# Reading a nanobody interface on ribosomal protein bL9

A tryptophan lies on a strand near the C-terminus of our target, the only aromatic residue in a site otherwise made of aliphatic, polar and charged ones. The target is large ribosomal subunit protein bL9 from Planctomycetota, and the binder is a nanobody.

Target sequence: MTTRKMRTPTFPRLPKGPNGGIQLMLIQNVEHLGKAGDVVEVKPGHANNYLLPEGLAIVATDHHKRMVDKHRAKLAEIEKQRLASLRQLADQLSKQSINVEANANDEGHLYGSVGATEIVSALKANGFTITSEQVRLEGVLKELGLYTVKIQLHQEVGTELKVWVVPTAAN

Starting nanobody: EVQLVESGGGLVQPGRSLTLSCAASGSIADSDLFGWYRQAPGKQRELVAYILGEDTNYADSVKGRFTISRDNAKNSIYLQMNSLRPEDTALYYCARFINSRRKRLYWGQGTQVTVSS

Co-folded model of the target and the binder:
Amino acid sequence: MTTRKMRTPTFPRLPKGPNGGIQLMLIQNVEHLGKAGDVVEVKPGHANNYLLPEGLAIVATDHHKRMVDKHRAKLAEIEKQRLASLRQLADQLSKQSINVEANANDEGHLYGSVGATEIVSALKANGFTITSEQVRLEGVLKELGLYTVKIQLHQEVGTELKVWVVPTAAN
Amino acid sequence: EVQLVESGGGLVQPGRSLTLSCAASGSIADSDLFGWYRQAPGKQRELVAYILGEDTNYADSVKGRFTISRDNAKNSIYLQMNSLRPEDTALYYCARFINSRRKRLYWGQGTQVTVSS
Repeated sequence: MTTRKMRTPTFPRLPKGPNGGIQLMLIQNVEHLGKAGDVVEVKPGHANNYLLPEGLAIVATDHHKRMVDKHRAKLAEIEKQRLASLRQLADQLSKQSINVEANANDEGHLYGSVGATEIVSALKANGFTITSEQVRLEGVLKELGLYTVKIQLHQEVGTELKVWVVPTAAN
Repeated sequence: EVQLVESGGGLVQPGRSLTLSCAASGSIADSDLFGWYRQAPGKQRELVAYILGEDTNYADSVKGRFTISRDNAKNSIYLQMNSLRPEDTALYYCARFINSRRKRLYWGQGTQVTVSS
């Protein structure tokens, strides 16, 4: 056998894209090129002299594309299940009423206020773990009453909670 | 101006029921927040139940046994207490927050409930 094309180059033969370039998958964000996970087509020099040696991309062979697609599908399913769990929590919160006791004067104005911290504490006492950042108040609550408070569990998952601000029993 | 008078307290045996009433001297509205509190001997006063419009809420210790209700025509708030326990023994207070032009918080003087054999 006398073929010179059987010699191994520094890199494997790279798949060609629709425009004759090299198809790579980015494994890190690359400014002006794309985000981690993007499949991009680049000139062979950019691939061989920068992206591959620097560990910023891998070769997008059919096998690697299938492996990456499988990983993306797994991550998407995990996120879908997580969002489903958050929607169940949102439904539970929408059916929940909590009491927050506060000191108020004879006109129902609180001497202090009720903010996200007090609401989070009352929710924890009722078995719900929510962060202060997830409680969306336009300001603090300063009067007795029943309030509908927005809870944003996730960018795509929000709900409302009934909060009773009532006179403290103590003293 | 506005006064709250509790009634319906008394001595009852464990497991029995009792209805407390809180009569307001003036008209009441759905926007008024009403609540029941209680204070047992040697203990701090504690929240029992609240009503605002048709929305109600209860302390965990009474949930499922006590029911708060309102009758605007009679200017009254009620607390139905079922399955009474000795631990429910306390002086029961009505509270009202009038959410109108002149907002005011009022407390009643209390009615005694004693649950004992």

Numbering runs sequentially along each chain and follows no antibody scheme. All structures and effects here come from computation, not from experiment.

In the starting model, the target's tryptophan, W164, is surrounded by binder L33 in CDR1 and Y50, L52, D55 and N57 in CDR2. CDR3 reaches the target loops around D106 and E143, while framework residues meet target N99, P167 and A169. Each mutant is made from the incumbent, the best design so far, and compared with it.

## 1. L105E

L105E, in CDR3, is predicted to be strongly deleterious. The leucine rests against target D106, L144 and P167, and its backbone hydrogen-bonds to that of D106. With glutamate, the complex cannot be modelled reliably. A likely reason is that a carboxylate suits neither the nonpolar L144 and P167 nor the acidic D106. The starting design remains the incumbent.

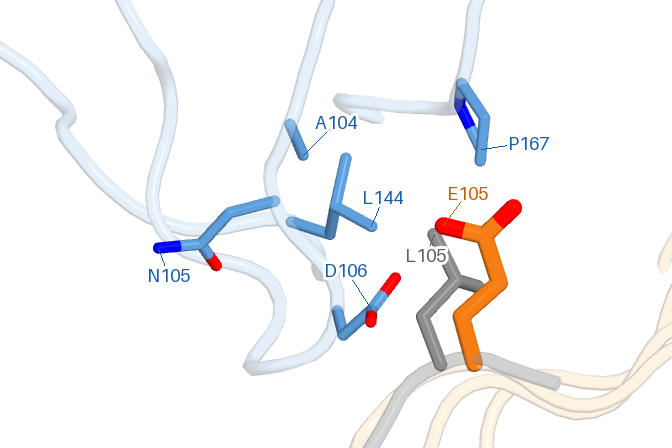
L105E is shown with the old side chain in gray, the new one in orange, and target residues including D106, L144 and P167 in blue. Here and below, any dashes link polar atoms that lie close in one sampled model; the description keeps to bonds found in a majority of the models.

## 2. L33V, K103R and L105K

With L33V, K103R and L105K together, predicted affinity decreases sharply. In the incumbent, L33 touches target W164, K103 forms a salt bridge with target E143, and L105 lies against target L144 and P167. The mutant has no trustworthy bound structure. Placing a charge at position 105 is again a plausible cause, but the three effects cannot be separated, and none of the edits is kept.

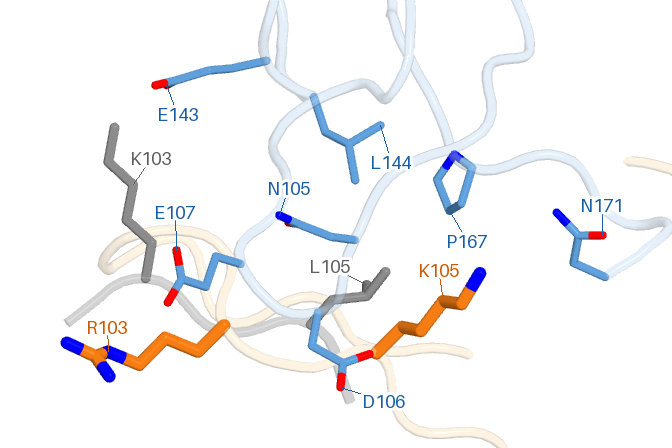
L105K and K103R appear with target D106, E107, E143, L144 and P167.

## 3. K103H

K103H is predicted to diminish binding. Lysine carries a positive charge on a long, flexible chain, well suited to pairing with target E143. Histidine is shorter and mostly uncharged at neutral pH, so it probably cannot maintain that salt bridge, although the mutant's placement is too uncertain to tell. The incumbent keeps its lysine.

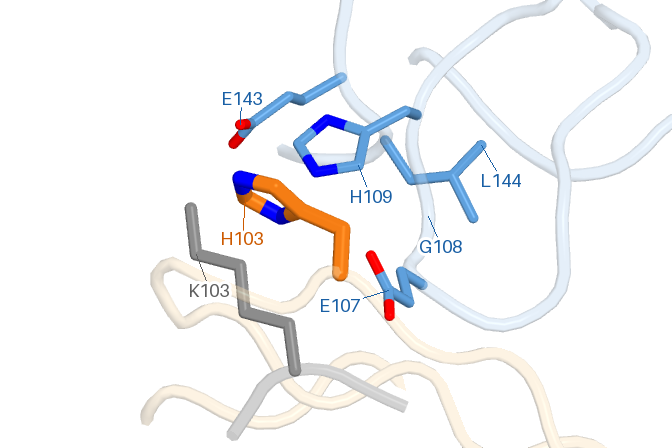
K103H is laid onto the incumbent's pose, with target E107, G108, E143 and L144.

## 4. L105T

The L105T mutant is expected to be a much weaker binder and is set aside. It yields no dependable pose. Threonine is uncharged, so unwanted charge cannot be the whole explanation at this position. The results so far suggest that target L144 and P167 need the nonpolar bulk of leucine, which a short, partly polar side chain cannot supply.

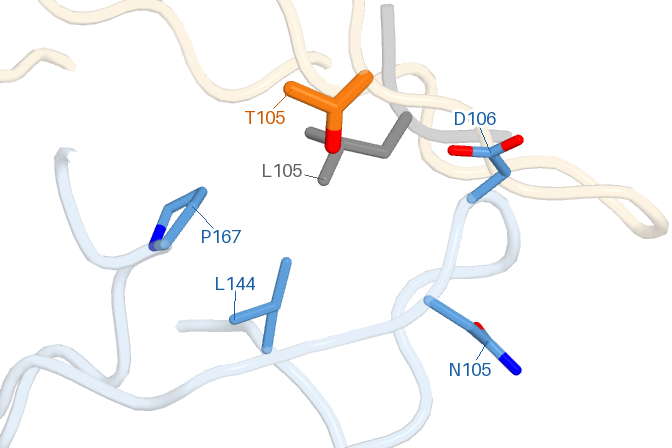
L105T is drawn beside target N105, D106, L144 and P167.

## 5. Y50A, N57I and K103N

Combining Y50A and N57I in CDR2 with K103N in CDR3 is predicted to boost binding. Y50 lies against target W164, V166 and P167, whereas alanine keeps only W164. N57 touches target S97 and W164 and hydrogen-bonds to N99; isoleucine gives up that bond but fits against S97, I98, N99 and W164. N103 loses the salt bridge to target E143 and only grazes D106 and E107.

Broader packing along the target strand may outweigh these losses, but no single edit can take the credit. This mutant becomes the incumbent, with all three edits.

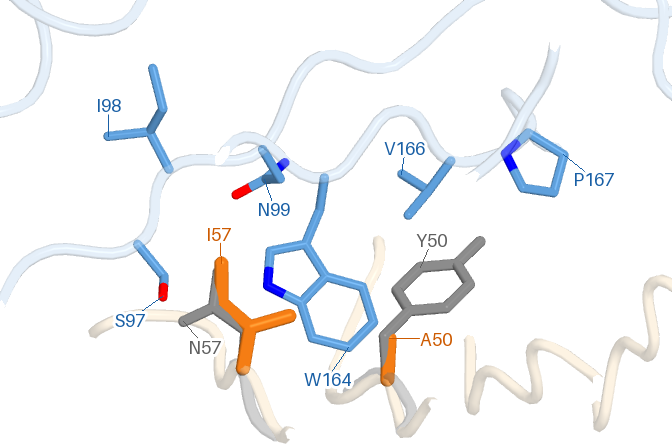
N57I and Y50A are shown with target S97, I98, N99, W164, V166 and P167.

## 6. F97Y

Predicted affinity increases with F97Y in the binder's CDR3. Both rings sit against target G108 and L144, so the contacts do not explain the gain. Tyrosine preserves the aromatic surface and adds a hydroxyl, which may suit the polar loops nearby. The edit joins the incumbent.

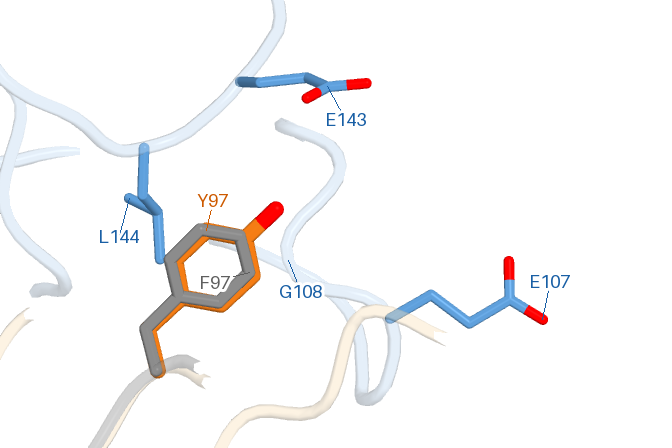
F97Y appears alongside target E107, G108, E143 and L144.

## 7. I57Y, Y97G and N103S

The mutant carrying I57Y, Y97G and N103S is inferior by the score. Y57 retains the isoleucine's partners and adds a hydrogen bond to target N99. S103 makes a backbone hydrogen bond with target G108, where asparagine only brushes E107 and E143. Glycine at binder position 97, however, has no lasting contact with the target. Losing the ring against G108 and L144 may cost more than the new bonds return, though that edit is not tested alone. The incumbent stands.

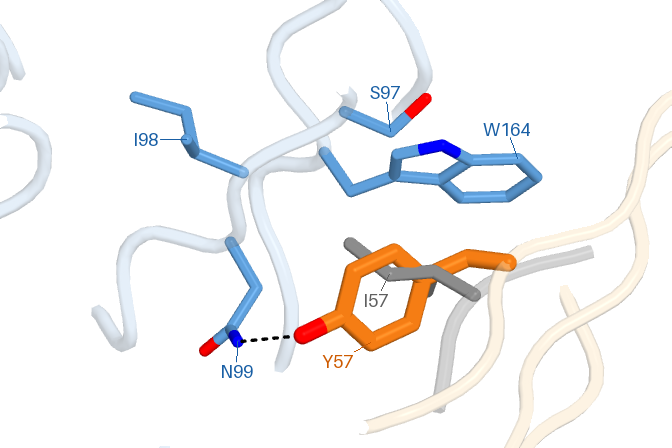
I57Y is drawn with target S97, I98, N99 and W164.

## 8. T56L

T56L, in CDR2, is predicted to be neutral. Threonine and leucine alike only skim target W164, so the added nonpolar surface seems to find little use. Elsewhere, binder L105 gains contact with target D106, and binder W107 with target T168, without a clear benefit. The edit is not carried forward.

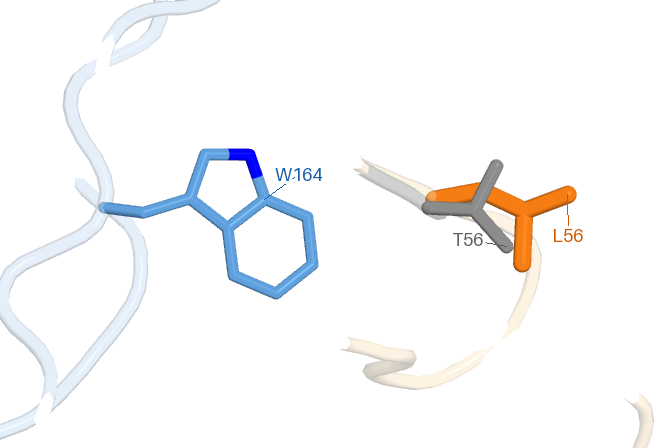
T56L is shown next to target W164.

## 9. R104L

R104L, in CDR3, leaves predicted affinity essentially unchanged. The arginine is near target D106 and E107 but hardly engages them, which may be why its charge is dispensable; leucine just grazes E107. Binder L52 picks up target G145, while Y97 loses target G108, and L105 loses both target L144 and its backbone bond to D106. These shifts have no evident net effect, and the incumbent retains R104.

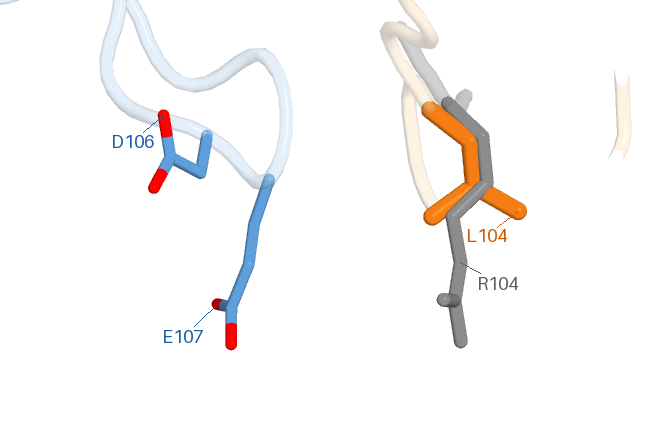
R104L appears with target D106 and E107.

## 10. L52V

The L52V mutant is expected to bind about as well as the incumbent. Valine reaches the same target residues as leucine, L146 and W164, so this CDR2 position appears to tolerate a somewhat smaller aliphatic side chain. The leucine stays.

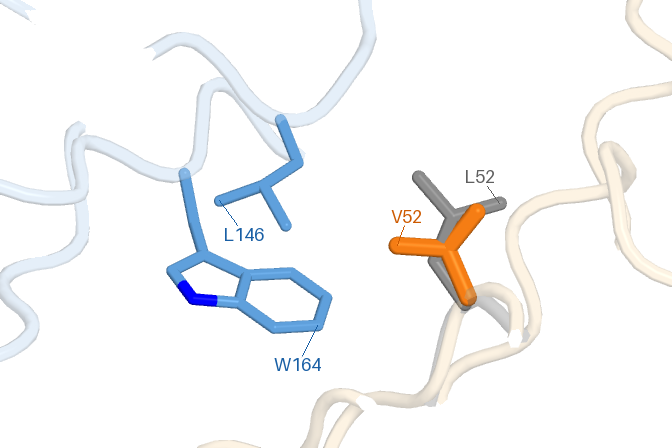
L52V is drawn against target L146 and W164.

## 11. I57P

I57P is predicted to diminish binding severely and is dropped. Isoleucine spans target S97, I98, N99 and W164, but with proline no convincing complex emerges. Asparagine, isoleucine and tyrosine all give bound models here, which points to something particular to proline. Its ring restricts the backbone and removes an amide hydrogen, possibly distorting this end of CDR2.

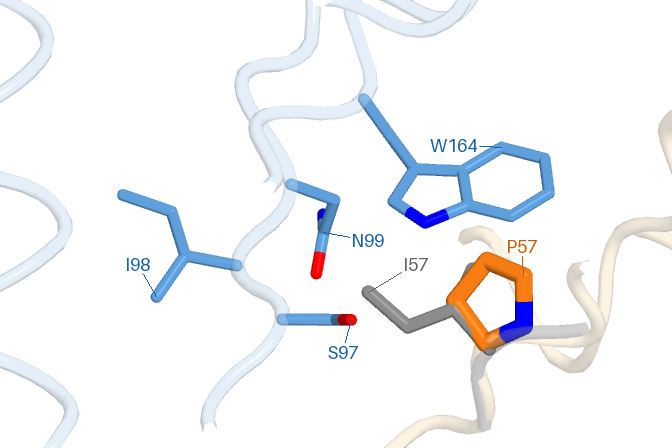
I57P is overlaid on the incumbent's pose beside target S97, I98, N99 and W164.

## 12. L33K

With L33K, in CDR1, predicted affinity decreases steeply. Leucine offers a compact nonpolar surface to target W164, and the lysine mutant cannot be placed with confidence. Lysine would probably have to bury its charge beside the tryptophan, shedding water without adequate compensation. The incumbent is unchanged.

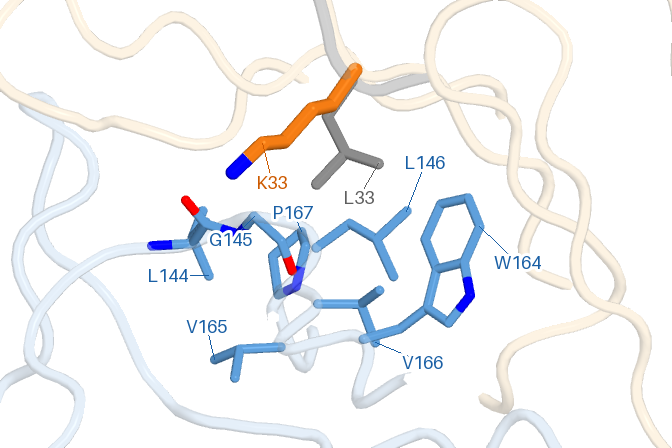
L33K is laid onto the incumbent's pose, with target L144, L146, W164 and P167.

## 13. L33E

L33E is also far inferior by the score. Again the leucine's contact with target W164 gives way to an unreliable model. Since both signs of charge fare badly, the position probably needs a nonpolar side chain. Valine appears only alongside other edits, in mutant 2, so the tolerance for a smaller one remains open. L33 is retained.

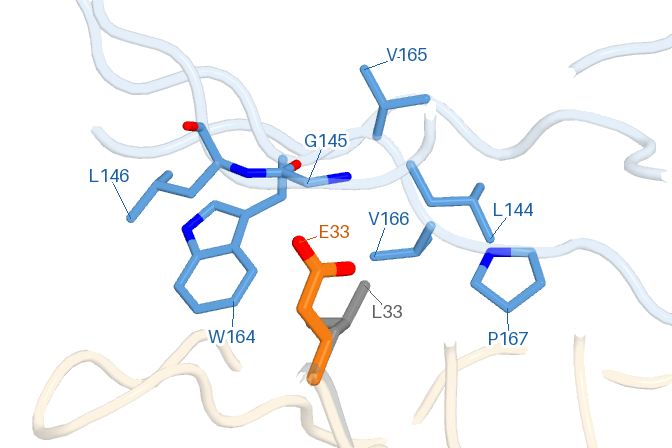
L33E is superimposed on the incumbent's pose near target L144, L146, W164 and P167.

## 14. D55M

D55M, in CDR2, is predicted to be highly deleterious. The aspartate touches target L146 and W164 and forms a salt bridge with K162. Methionine could in principle supply the packing but not the charge, and the mutant has no credible bound arrangement. The ion pair therefore seems important, although methionine's greater length may also be hard to accommodate. The aspartate stays.

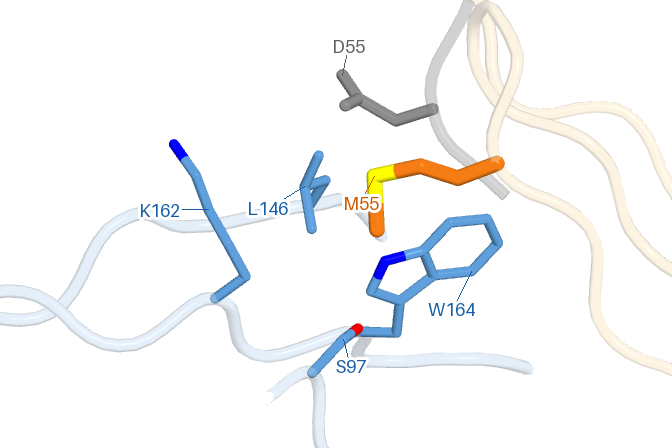
D55M is shown with target S97, L146, K162 and W164.

## 15. N103K

N103K, which returns the starting residue to this CDR3 position, is predicted to be beneficial. Asparagine makes only glancing contact with target E107 and E143, whereas lysine lies along E143 and forms a salt bridge with it. Binder L105 and W107 also gain contacts with target D106 and T168, respectively. The same gains accompany the neutral T56L, so the salt bridge is the likelier explanation, in keeping with K103H. This also suggests that mutant 5 improves despite losing its lysine. The edit is kept.

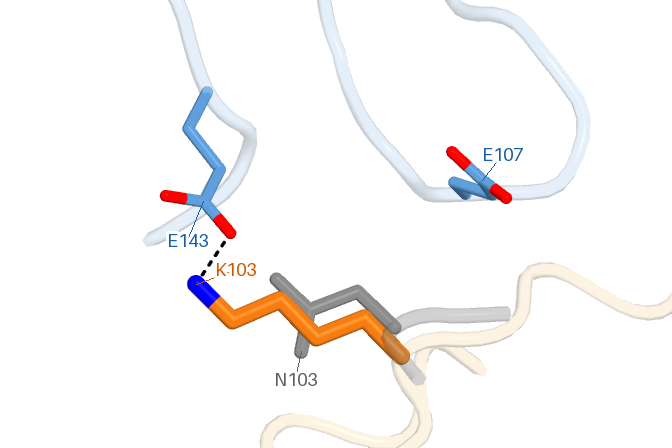
N103K is drawn beside target E107 and E143.

## What this target wants from a binder

The best design overall is mutant 15, which differs from the start by Y50A, N57I and F97Y. It is expected to be a much stronger binder than the start, and its interface is modelled with moderate confidence.

Final nanobody: EVQLVESGGGLVQPGRSLTLSCAASGSIADSDLFGWYRQAPGKQRELVAAILGEDTIYADSVKGRFTISRDNAKNSIYLQMNSLRPEDTALYYCARYINSRRKRLYWGQGTQVTVSS

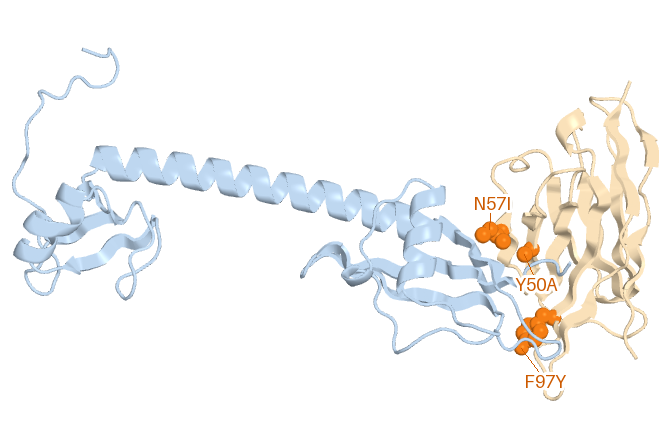
The whole final complex shows the target in pale blue and the binder in pale orange, with the side chains changed by Y50A, N57I and F97Y as orange spheres.

The predictions favor a nonpolar cluster around target W164: leucine at binder position 33, leucine or valine at 52, and alanine at 50 with isoleucine at 57, a pair whose contributions are not separated. In CDR3, they favor tyrosine at 97 against target G108 and L144, and leucine at 105 against target L144 and P167. Two salt bridges complement this packing, from binder D55 to target K162 and from binder K103 to target E143.

Binder positions 56 and 104 accept leucine with little predicted effect. The binder's framework residues Y37, R45, L47 and W107 also contact the target, but their preferences are untested. The predictions argue against a charge at 33, a charged or small polar residue at 105, proline at 57, giving up either salt bridge and, less certainly, removing the ring at 97.